# Varying the side chains of a minibinder against CGI121

The target is the EKC/KEOPS complex subunit CGI121 from Pneumocystis.

Target sequence: MHTFKLPNYPSEQVHIALYINIKNLQYIKNLVVSGNLGFQCAFIDASTIISFYQILAAVHNSIRNCKENELRTKNIYSEIIYSLSSTLSIIDAFEKFGITNKTENLIVIKIGGKKEQVENDLKKIINGTEIEPNDSNIEKIRDMIKIYKVKNIY

Starting binder sequence: MRRFEELEREAERDPRLREPFYIAVRYYRALVRALRRGEISREQFEEFSNGIYRAARRIKEAIERA

Predicted structure:
Amino acid sequence: MHTFKLPNYPSEQVHIALYINIKNLQYIKNLVVSGNLGFQCAFIDASTIISFYQILAAVHNSIRNCKENELRTKNIYSEIIYSLSSTLSIIDAFEKFGITNKTENLIVIKIGGKKEQVENDLKKIINGTEIEPNDSNIEKIRDMIKIYKVKNIY
Amino acid sequence: MRRFEELEREAERDPRLREPFYIAVRYYRALVRALRRGEISREQFEEFSNGIYRAARRIKEAIERA
């Protein structure tokens, strides 16, 4: 799990984890839908991401919008997902970057909390292999169809 | 700056590049704004912009190889 602070928001620790080969996706979806997760985070289909820097920029934008009271969406986590997109459609952003029935790899983003506690909370919920959220690993799991929507255009 | 303008032009010409390159251009524009507002350092701006540009180029290479 990668833990850091943004320079302009030193009070905010950001935690980013990458899990591959998720074995319990339906369980995670059920917790999210029912509101029984017990903490708030962003769940992102990791196979849709072009770079770790895309995530960093989206997190930075979401934190800024939250602190400046300029959110376009309900909260800081939904704002991250919206900020991942090249479009202005909130619905399209969630359909592309959110969890689907085909999701095999997850990026999890948690703002706030101590690293060890966040790690423990995620391990209780997610059954999968944690790997470093860097561009080398993201490139290996990337799904080019999901990234450029080829099946929707061609 | 010029390299991201080129990504935008390439995206206009190739539908397979459109989404990943427009994402890269959007984030570059956000990074420029963050730098102007003093929200990131010059070193962070260069690191982040170089990283997203490189990722866009590697996606184009992967598309052309397929």

All structures and all effects on binding described here come from computation, not from experiment.

## A to L at position 34 and E to R at position 47

The first candidate changes A to L at position 34 in the binder's second helix and E to R at position 47 in its third, and is predicted to weaken binding. In the starting design, A34 only grazes the target's H60, and E47 its Y53. The candidate cannot be placed reliably on the target, so its contacts offer no explanation, and neither change can be singled out. The starting design remains the parent, the best design so far and the basis for the next candidate.

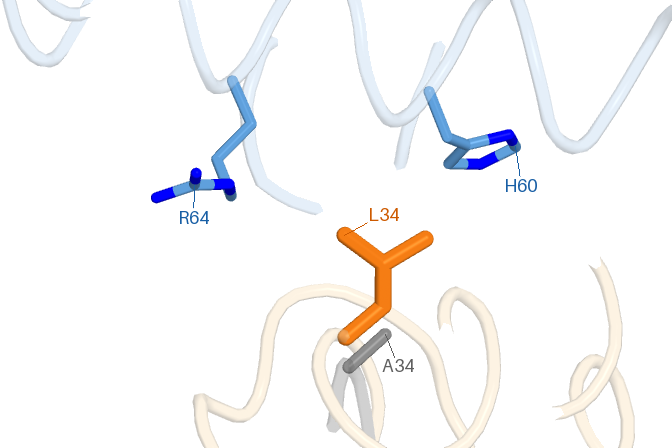
A to L at binder position 34 near target H60 and R64, with the old side chain in gray, the new one in orange and the target's residues in blue. Throughout, dashed lines are the polar contacts of just the one model drawn; the description keeps to bonds found in a majority of the models.

## A to I at position 30 and F to W at position 48

With A to I at position 30 and F to W at position 48, the modelled interface improves greatly. On the second helix, A30 has no consistent partner, whereas I30 reaches the target's N61. On the third, W48 keeps the packing of F48 against target Y53 and L56 and adds L6. Binder A34 and E47 also settle against target H60 and Y53, respectively.

Both larger side chains plausibly fill empty space, though this candidate alone cannot divide the credit. It becomes the parent.

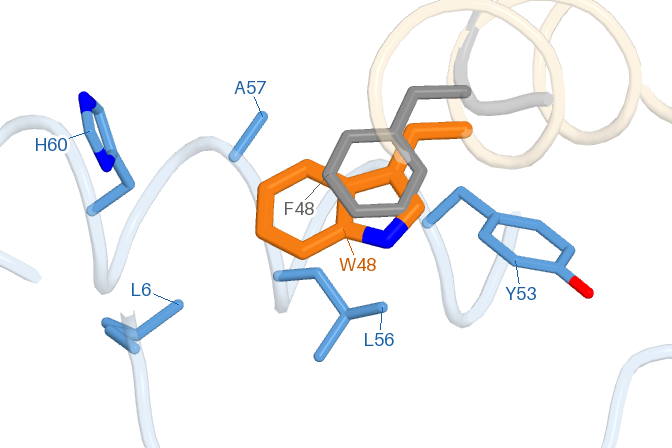
F to W at binder position 48, with target L6, Y53, L56, A57 and H60.

## P to E at position 20

Changing P to E at position 20, in the second helix, leaves predicted binding about the same. The proline rests on the target's I147 and Y148. The glutamate instead lies against target I50 and K146, forming a salt bridge with the lysine. Nearby, binder P15 and R16 gain contacts, while I23 loses its hold on target Q54. The gains and losses seem to cancel, and the parent keeps P20.

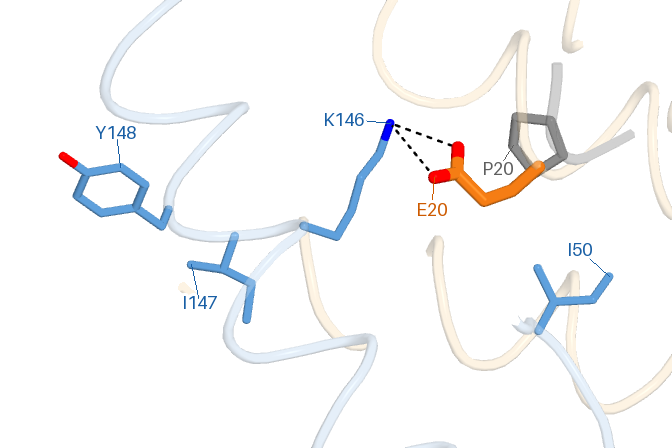
P to E at binder position 20, with target I50, K146, I147 and Y148.

## R to D at position 58

R to D at position 58, in the third helix, is expected to hurt binding badly. The arginine lies against the target's E139 and forms a salt bridge with it. Aspartate puts a negative charge beside that same glutamate, so an attraction probably turns into a repulsion. R58 stays.

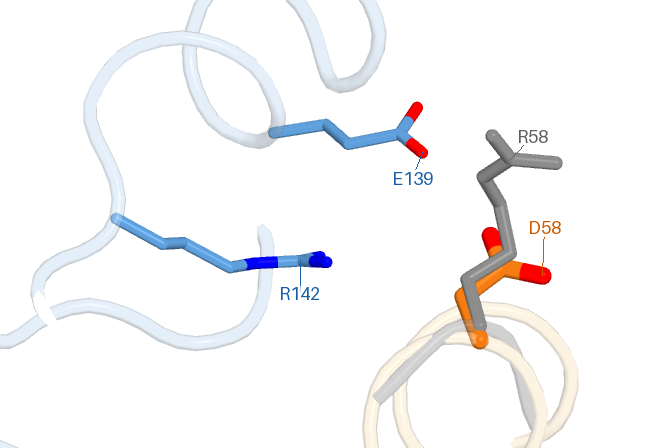
R to D at binder position 58, with target E139 and R142.

## I to Y at position 30

The change of I to Y at position 30 is predicted to strengthen binding. Isoleucine only leans on the target's N61. Tyrosine packs against both H60 and N61, and hydrogen bonds to H60 and to the backbone of N61. In the binder's loop, the backbones of G38 and E39 gain hydrogen bonds to target N8 and H60, although among other shifts binder R37 loses its salt bridge to target E68.

A long aromatic side chain with a polar tip appears to suit this polar patch better than a branched hydrocarbon. This candidate is the new parent.

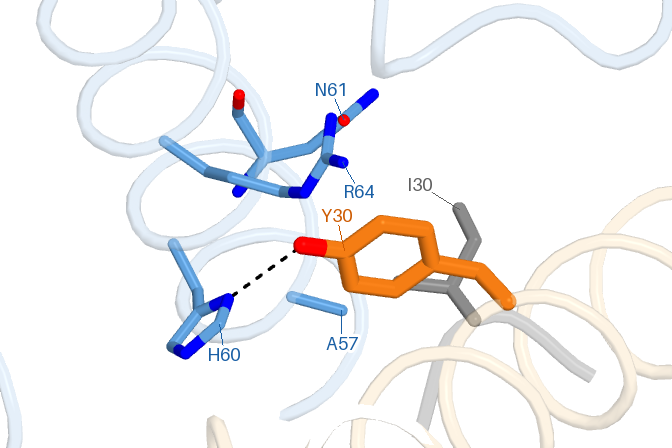
I to Y at binder position 30, with target A57, H60, N61 and R64.

## Q to F at position 44

The modelled interface deteriorates with Q to F at position 44, early in the third helix. Either side chain rests on the target's P7, so the ring finds no new partner, and the backbone of binder E39 loses its hydrogen bond to target H60. The extra bulk may disturb the neighbouring binder loop. The parent retains Q44.

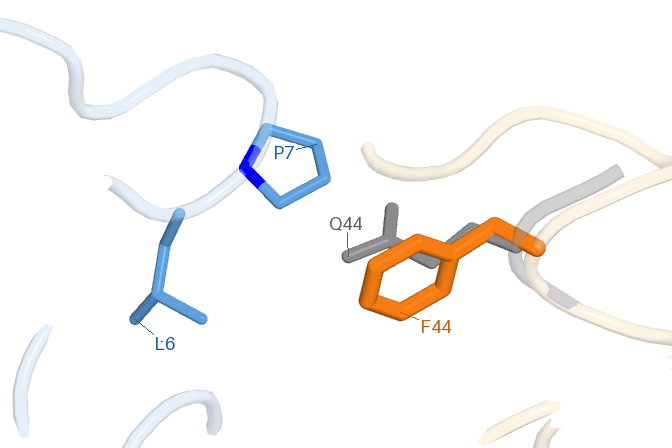
Q to F at binder position 44, with target L6 and P7.

## R to S at position 26 and Y to Q at position 30

Together, R to S at position 26 and Y to Q at position 30 are expected to hurt binding. R26, on the second helix, lies along the target's S85 and S86 and hydrogen bonds to the S85 backbone, while serine offers only a hydrogen bond to S86. Q30 still touches target N61 but lacks the tyrosine's hydrogen bonds and its packing with H60. Binder E19, G38 and E39 lose hydrogen bonds too.

Both smaller side chains cover less of the target, and either could be responsible. Neither is kept.

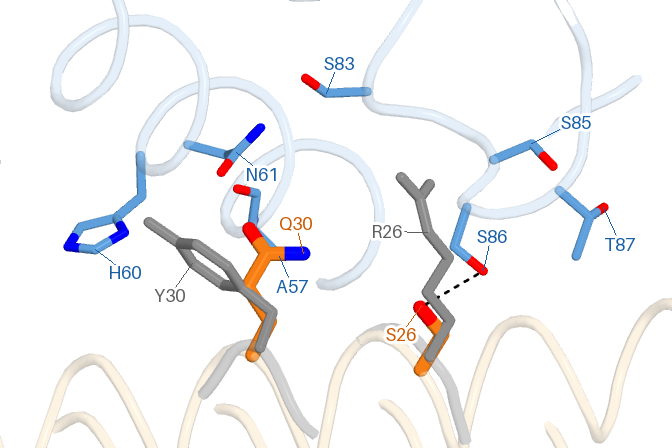
Y to Q at binder position 30 and R to S at position 26, with target residues including H60, N61, S85 and S86.

## E to F at position 47

E to F at position 47 is predicted to weaken binding sharply. The parent's glutamate lies against the target's Y53. A phenylalanine might seem a natural partner for that ring, but the candidate has no dependable binding arrangement, so the cause is uncertain. The site may tolerate neither the bulk nor the loss of the acid well. E47 remains.

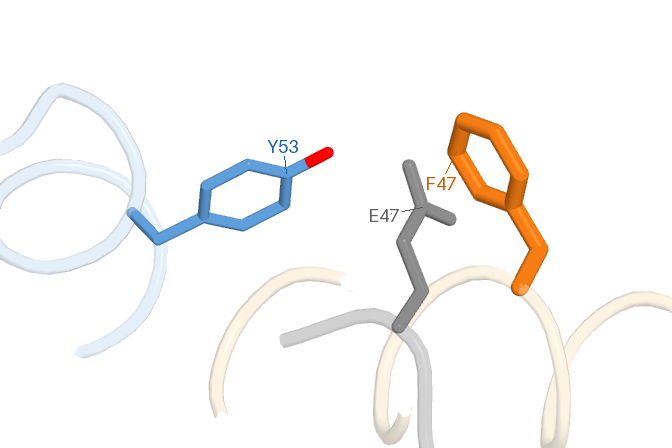
E to F at binder position 47, with target Y53.

## A to Q at position 34

With A to Q at position 34, the modelled interface deteriorates. Glutamine packs against the target's H60, which alanine hardly reaches. However, binder R37 comes away from target R64, and the backbone of binder G38 loses its hydrogen bond to target N8. Making room for a longer side chain may cost more than the new contact returns, and the parent keeps its alanine.

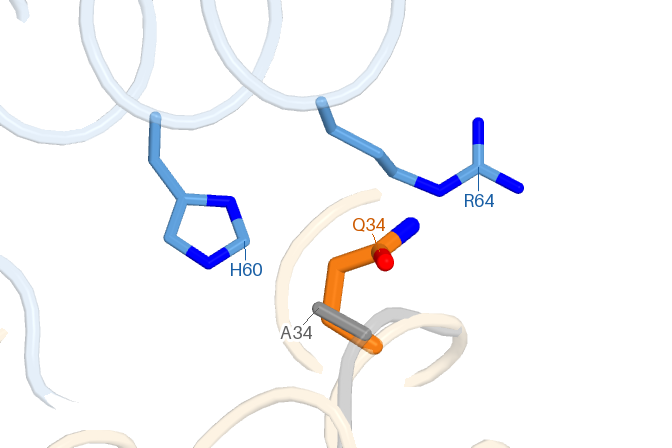
A to Q at binder position 34, with target H60 and R64.

## G to L at position 51

Changing G to L at position 51 is expected to hurt binding severely. This glycine in the third helix just brushes the target's S51, Y53 and D135. The leucine candidate yields no trustworthy model of the complex, but a reasonable inference is that the helix passes too close to the target to fit a large side chain here. G51 is retained.

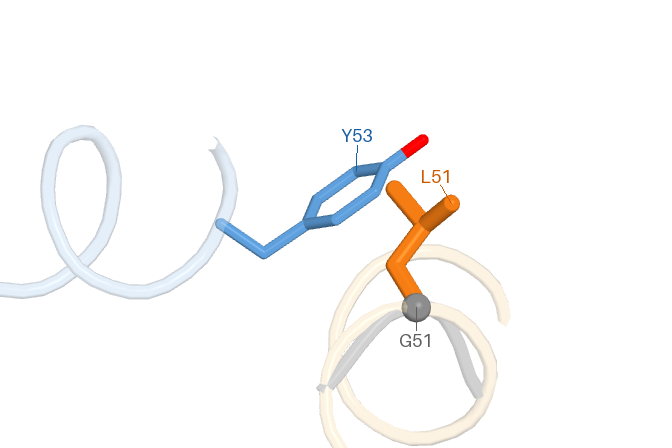
G to L at binder position 51, with the candidate laid onto the parent's pose beside target Y53.

## E to R at position 61

E to R at position 61 makes little difference to predicted binding. Neither side chain at this third-helix position keeps in contact with the target, which probably explains why reversing the charge is tolerated. Binder R58 loses its packing against target E139, with no evident cost. The parent is unchanged.

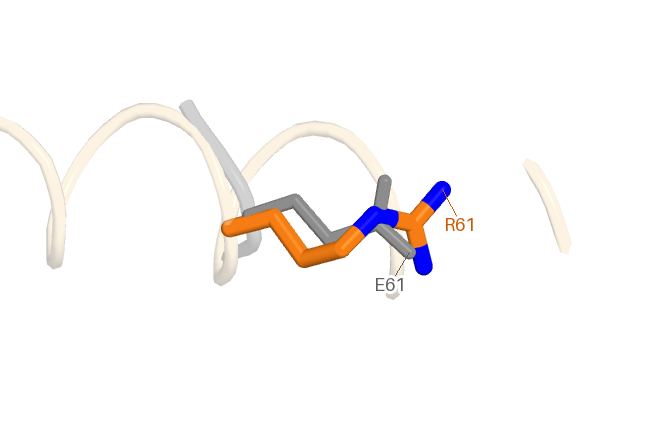
E to R at binder position 61, with no target residue near enough to be drawn.

## I to M at position 23 and I to N at position 59

The candidate combining I to M at position 23 with I to N at position 59 is predicted to weaken binding. In the parent, these isoleucines meet the target's I50 from the second and third helices. M23 keeps that contact but trades target Q54 and S86 for F97. N59 only skims target I50 and R142, whereas I59 packs against both and against M144. Binder R16, E19 and P20 also lose contacts.

A polar amide is probably a poor match for this largely hydrophobic patch, but the methionine may share the blame. Both isoleucines stay.

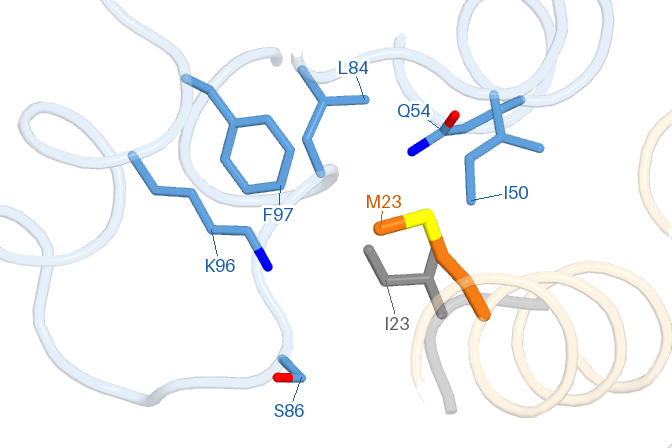
I to M at binder position 23, with target I50, Q54, L84, S86, K96 and F97.

## W to F at position 48

The modelled interface deteriorates greatly with W to F at position 48, which restores the starting residue. In this parent, the tryptophan spans the target's L6, Y53, L56, A57 and H60. Phenylalanine reaches only Y53 and L56, and binder E39 and Q44 lose a hydrogen bond and a packing contact, respectively.

Because it isolates position 48, this candidate suggests that the broader indole ring contributes substantially to the earlier paired gain. W48 is carried forward.

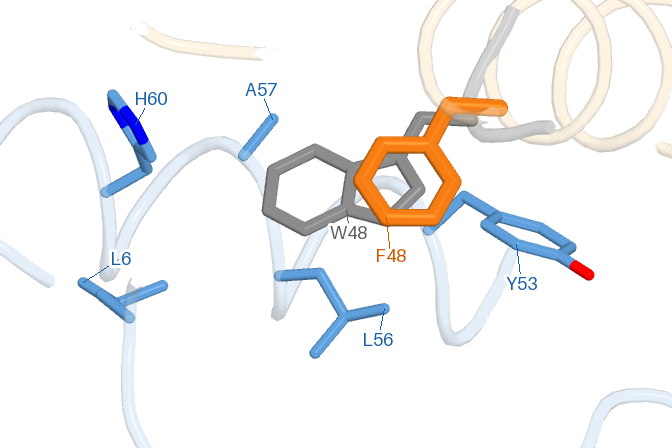
W to F at binder position 48, with target L6, Y53, L56, A57 and H60.

## I to W at position 63

I to W at position 63, near the end of the third helix, is expected neither to help nor to hurt. Both side chains rest on the target's M144 and Y148. Here the larger ring reaches no further partners, so isoleucine seems sufficient and stays in the parent.

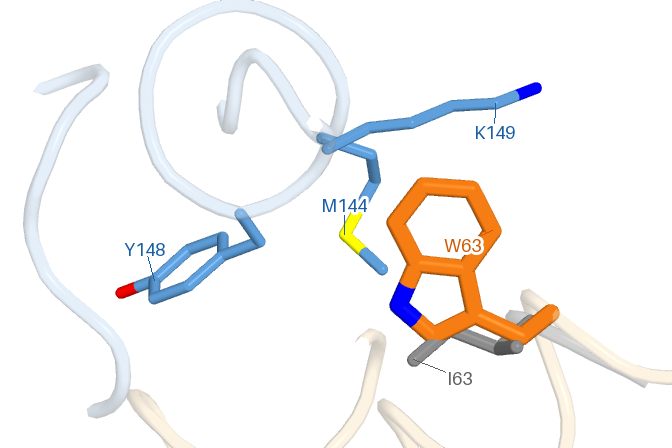
I to W at binder position 63, with target M144, Y148 and K149.

## E to D at position 47

Predicted binding holds roughly steady with E to D at position 47. The shorter aspartate keeps the negative charge but scarcely reaches the target's Y53. Close packing on that ring therefore seems dispensable. Given the phenylalanine result, modest size or acidity may matter more. The parent continues with E47.

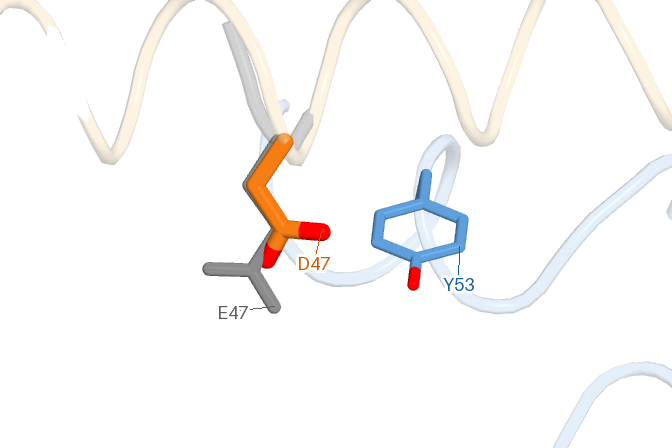
E to D at binder position 47, with target Y53.

## Y to Q at position 27

Y to Q at position 27, in the second helix, is expected to help binding. Glutamine gives up the tyrosine's packing against the target's A58 and L84, yet still lies against Q54 and A57 and still hydrogen bonds to the backbones of S83 and L84.

Its neighbours shift as well. Binder R26 gains a hydrogen bond to target S85, and binder L31 meets target A57. Binder Y30 now touches target S83, losing its contacts with H60 and its hydrogen bond to the N61 backbone. The slimmer amide may satisfy the same backbone groups while letting the helix seat more comfortably. This candidate becomes the parent.

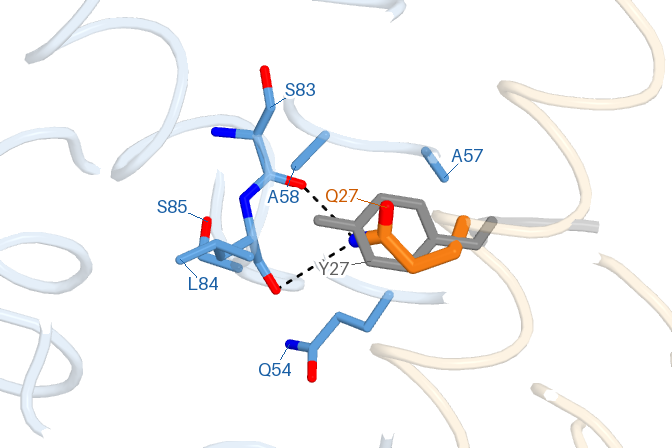
Y to Q at binder position 27, with target Q54, A57, A58, S83, L84 and S85.

## R to G at position 16

With R to G at position 16, early in the second helix, the modelled interface is about as good as before. Arginine makes only glancing contact with the target's Y148, as glycine does with Y148 and V150. Binder E19 loses its hydrogen bond to target S86, and binder A55 its contact with target S51, without a clear penalty. The arginine appears to contribute little, but the change is not adopted.

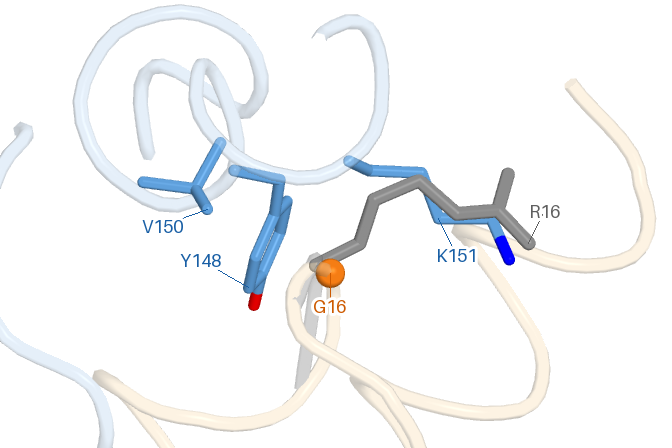
R to G at binder position 16, with target Y148, V150 and K151.

## The resulting design

The best design carries Y to Q at position 27, A to Y at position 30 and F to W at position 48. It is predicted to bind far better than the starting design, and its interface is modelled with confidence.

Final binder sequence: MRRFEELEREAERDPRLREPFYIAVRQYRYLVRALRRGEISREQFEEWSNGIYRAARRIKEAIERA

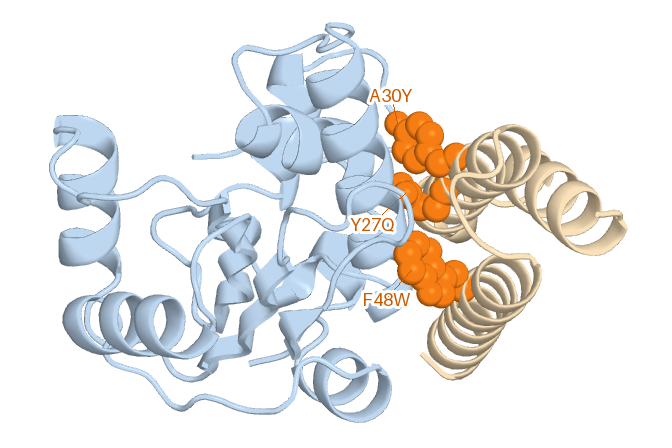
The whole final complex, with the target in pale blue, the binder in pale orange and the side chains that differ from the start as orange spheres.

## What the predictions favor against CGI121

The predictions favor a broad aromatic side chain at binder position 48, where tryptophan covers target Y53 and L56, and a positive charge at position 58, opposite target E139. On the second helix they prefer glutamine at position 27, hydrogen bonded to the backbone of target S83 and L84, and tyrosine at position 30, against target N61. R26 along the target's serine-rich loop and I23 and I59 around its I50 also look worth keeping, though that evidence comes only from paired changes. At position 63, either isoleucine or tryptophan serves against target M144 and Y148.

The predictions argue against enlarging binder G51 or A34, placing phenylalanine at position 44 or 47, shrinking the ring at position 48, or putting an acid at position 58. Added bulk is favored only where it reaches new target surface and the neighbouring residues can accommodate it.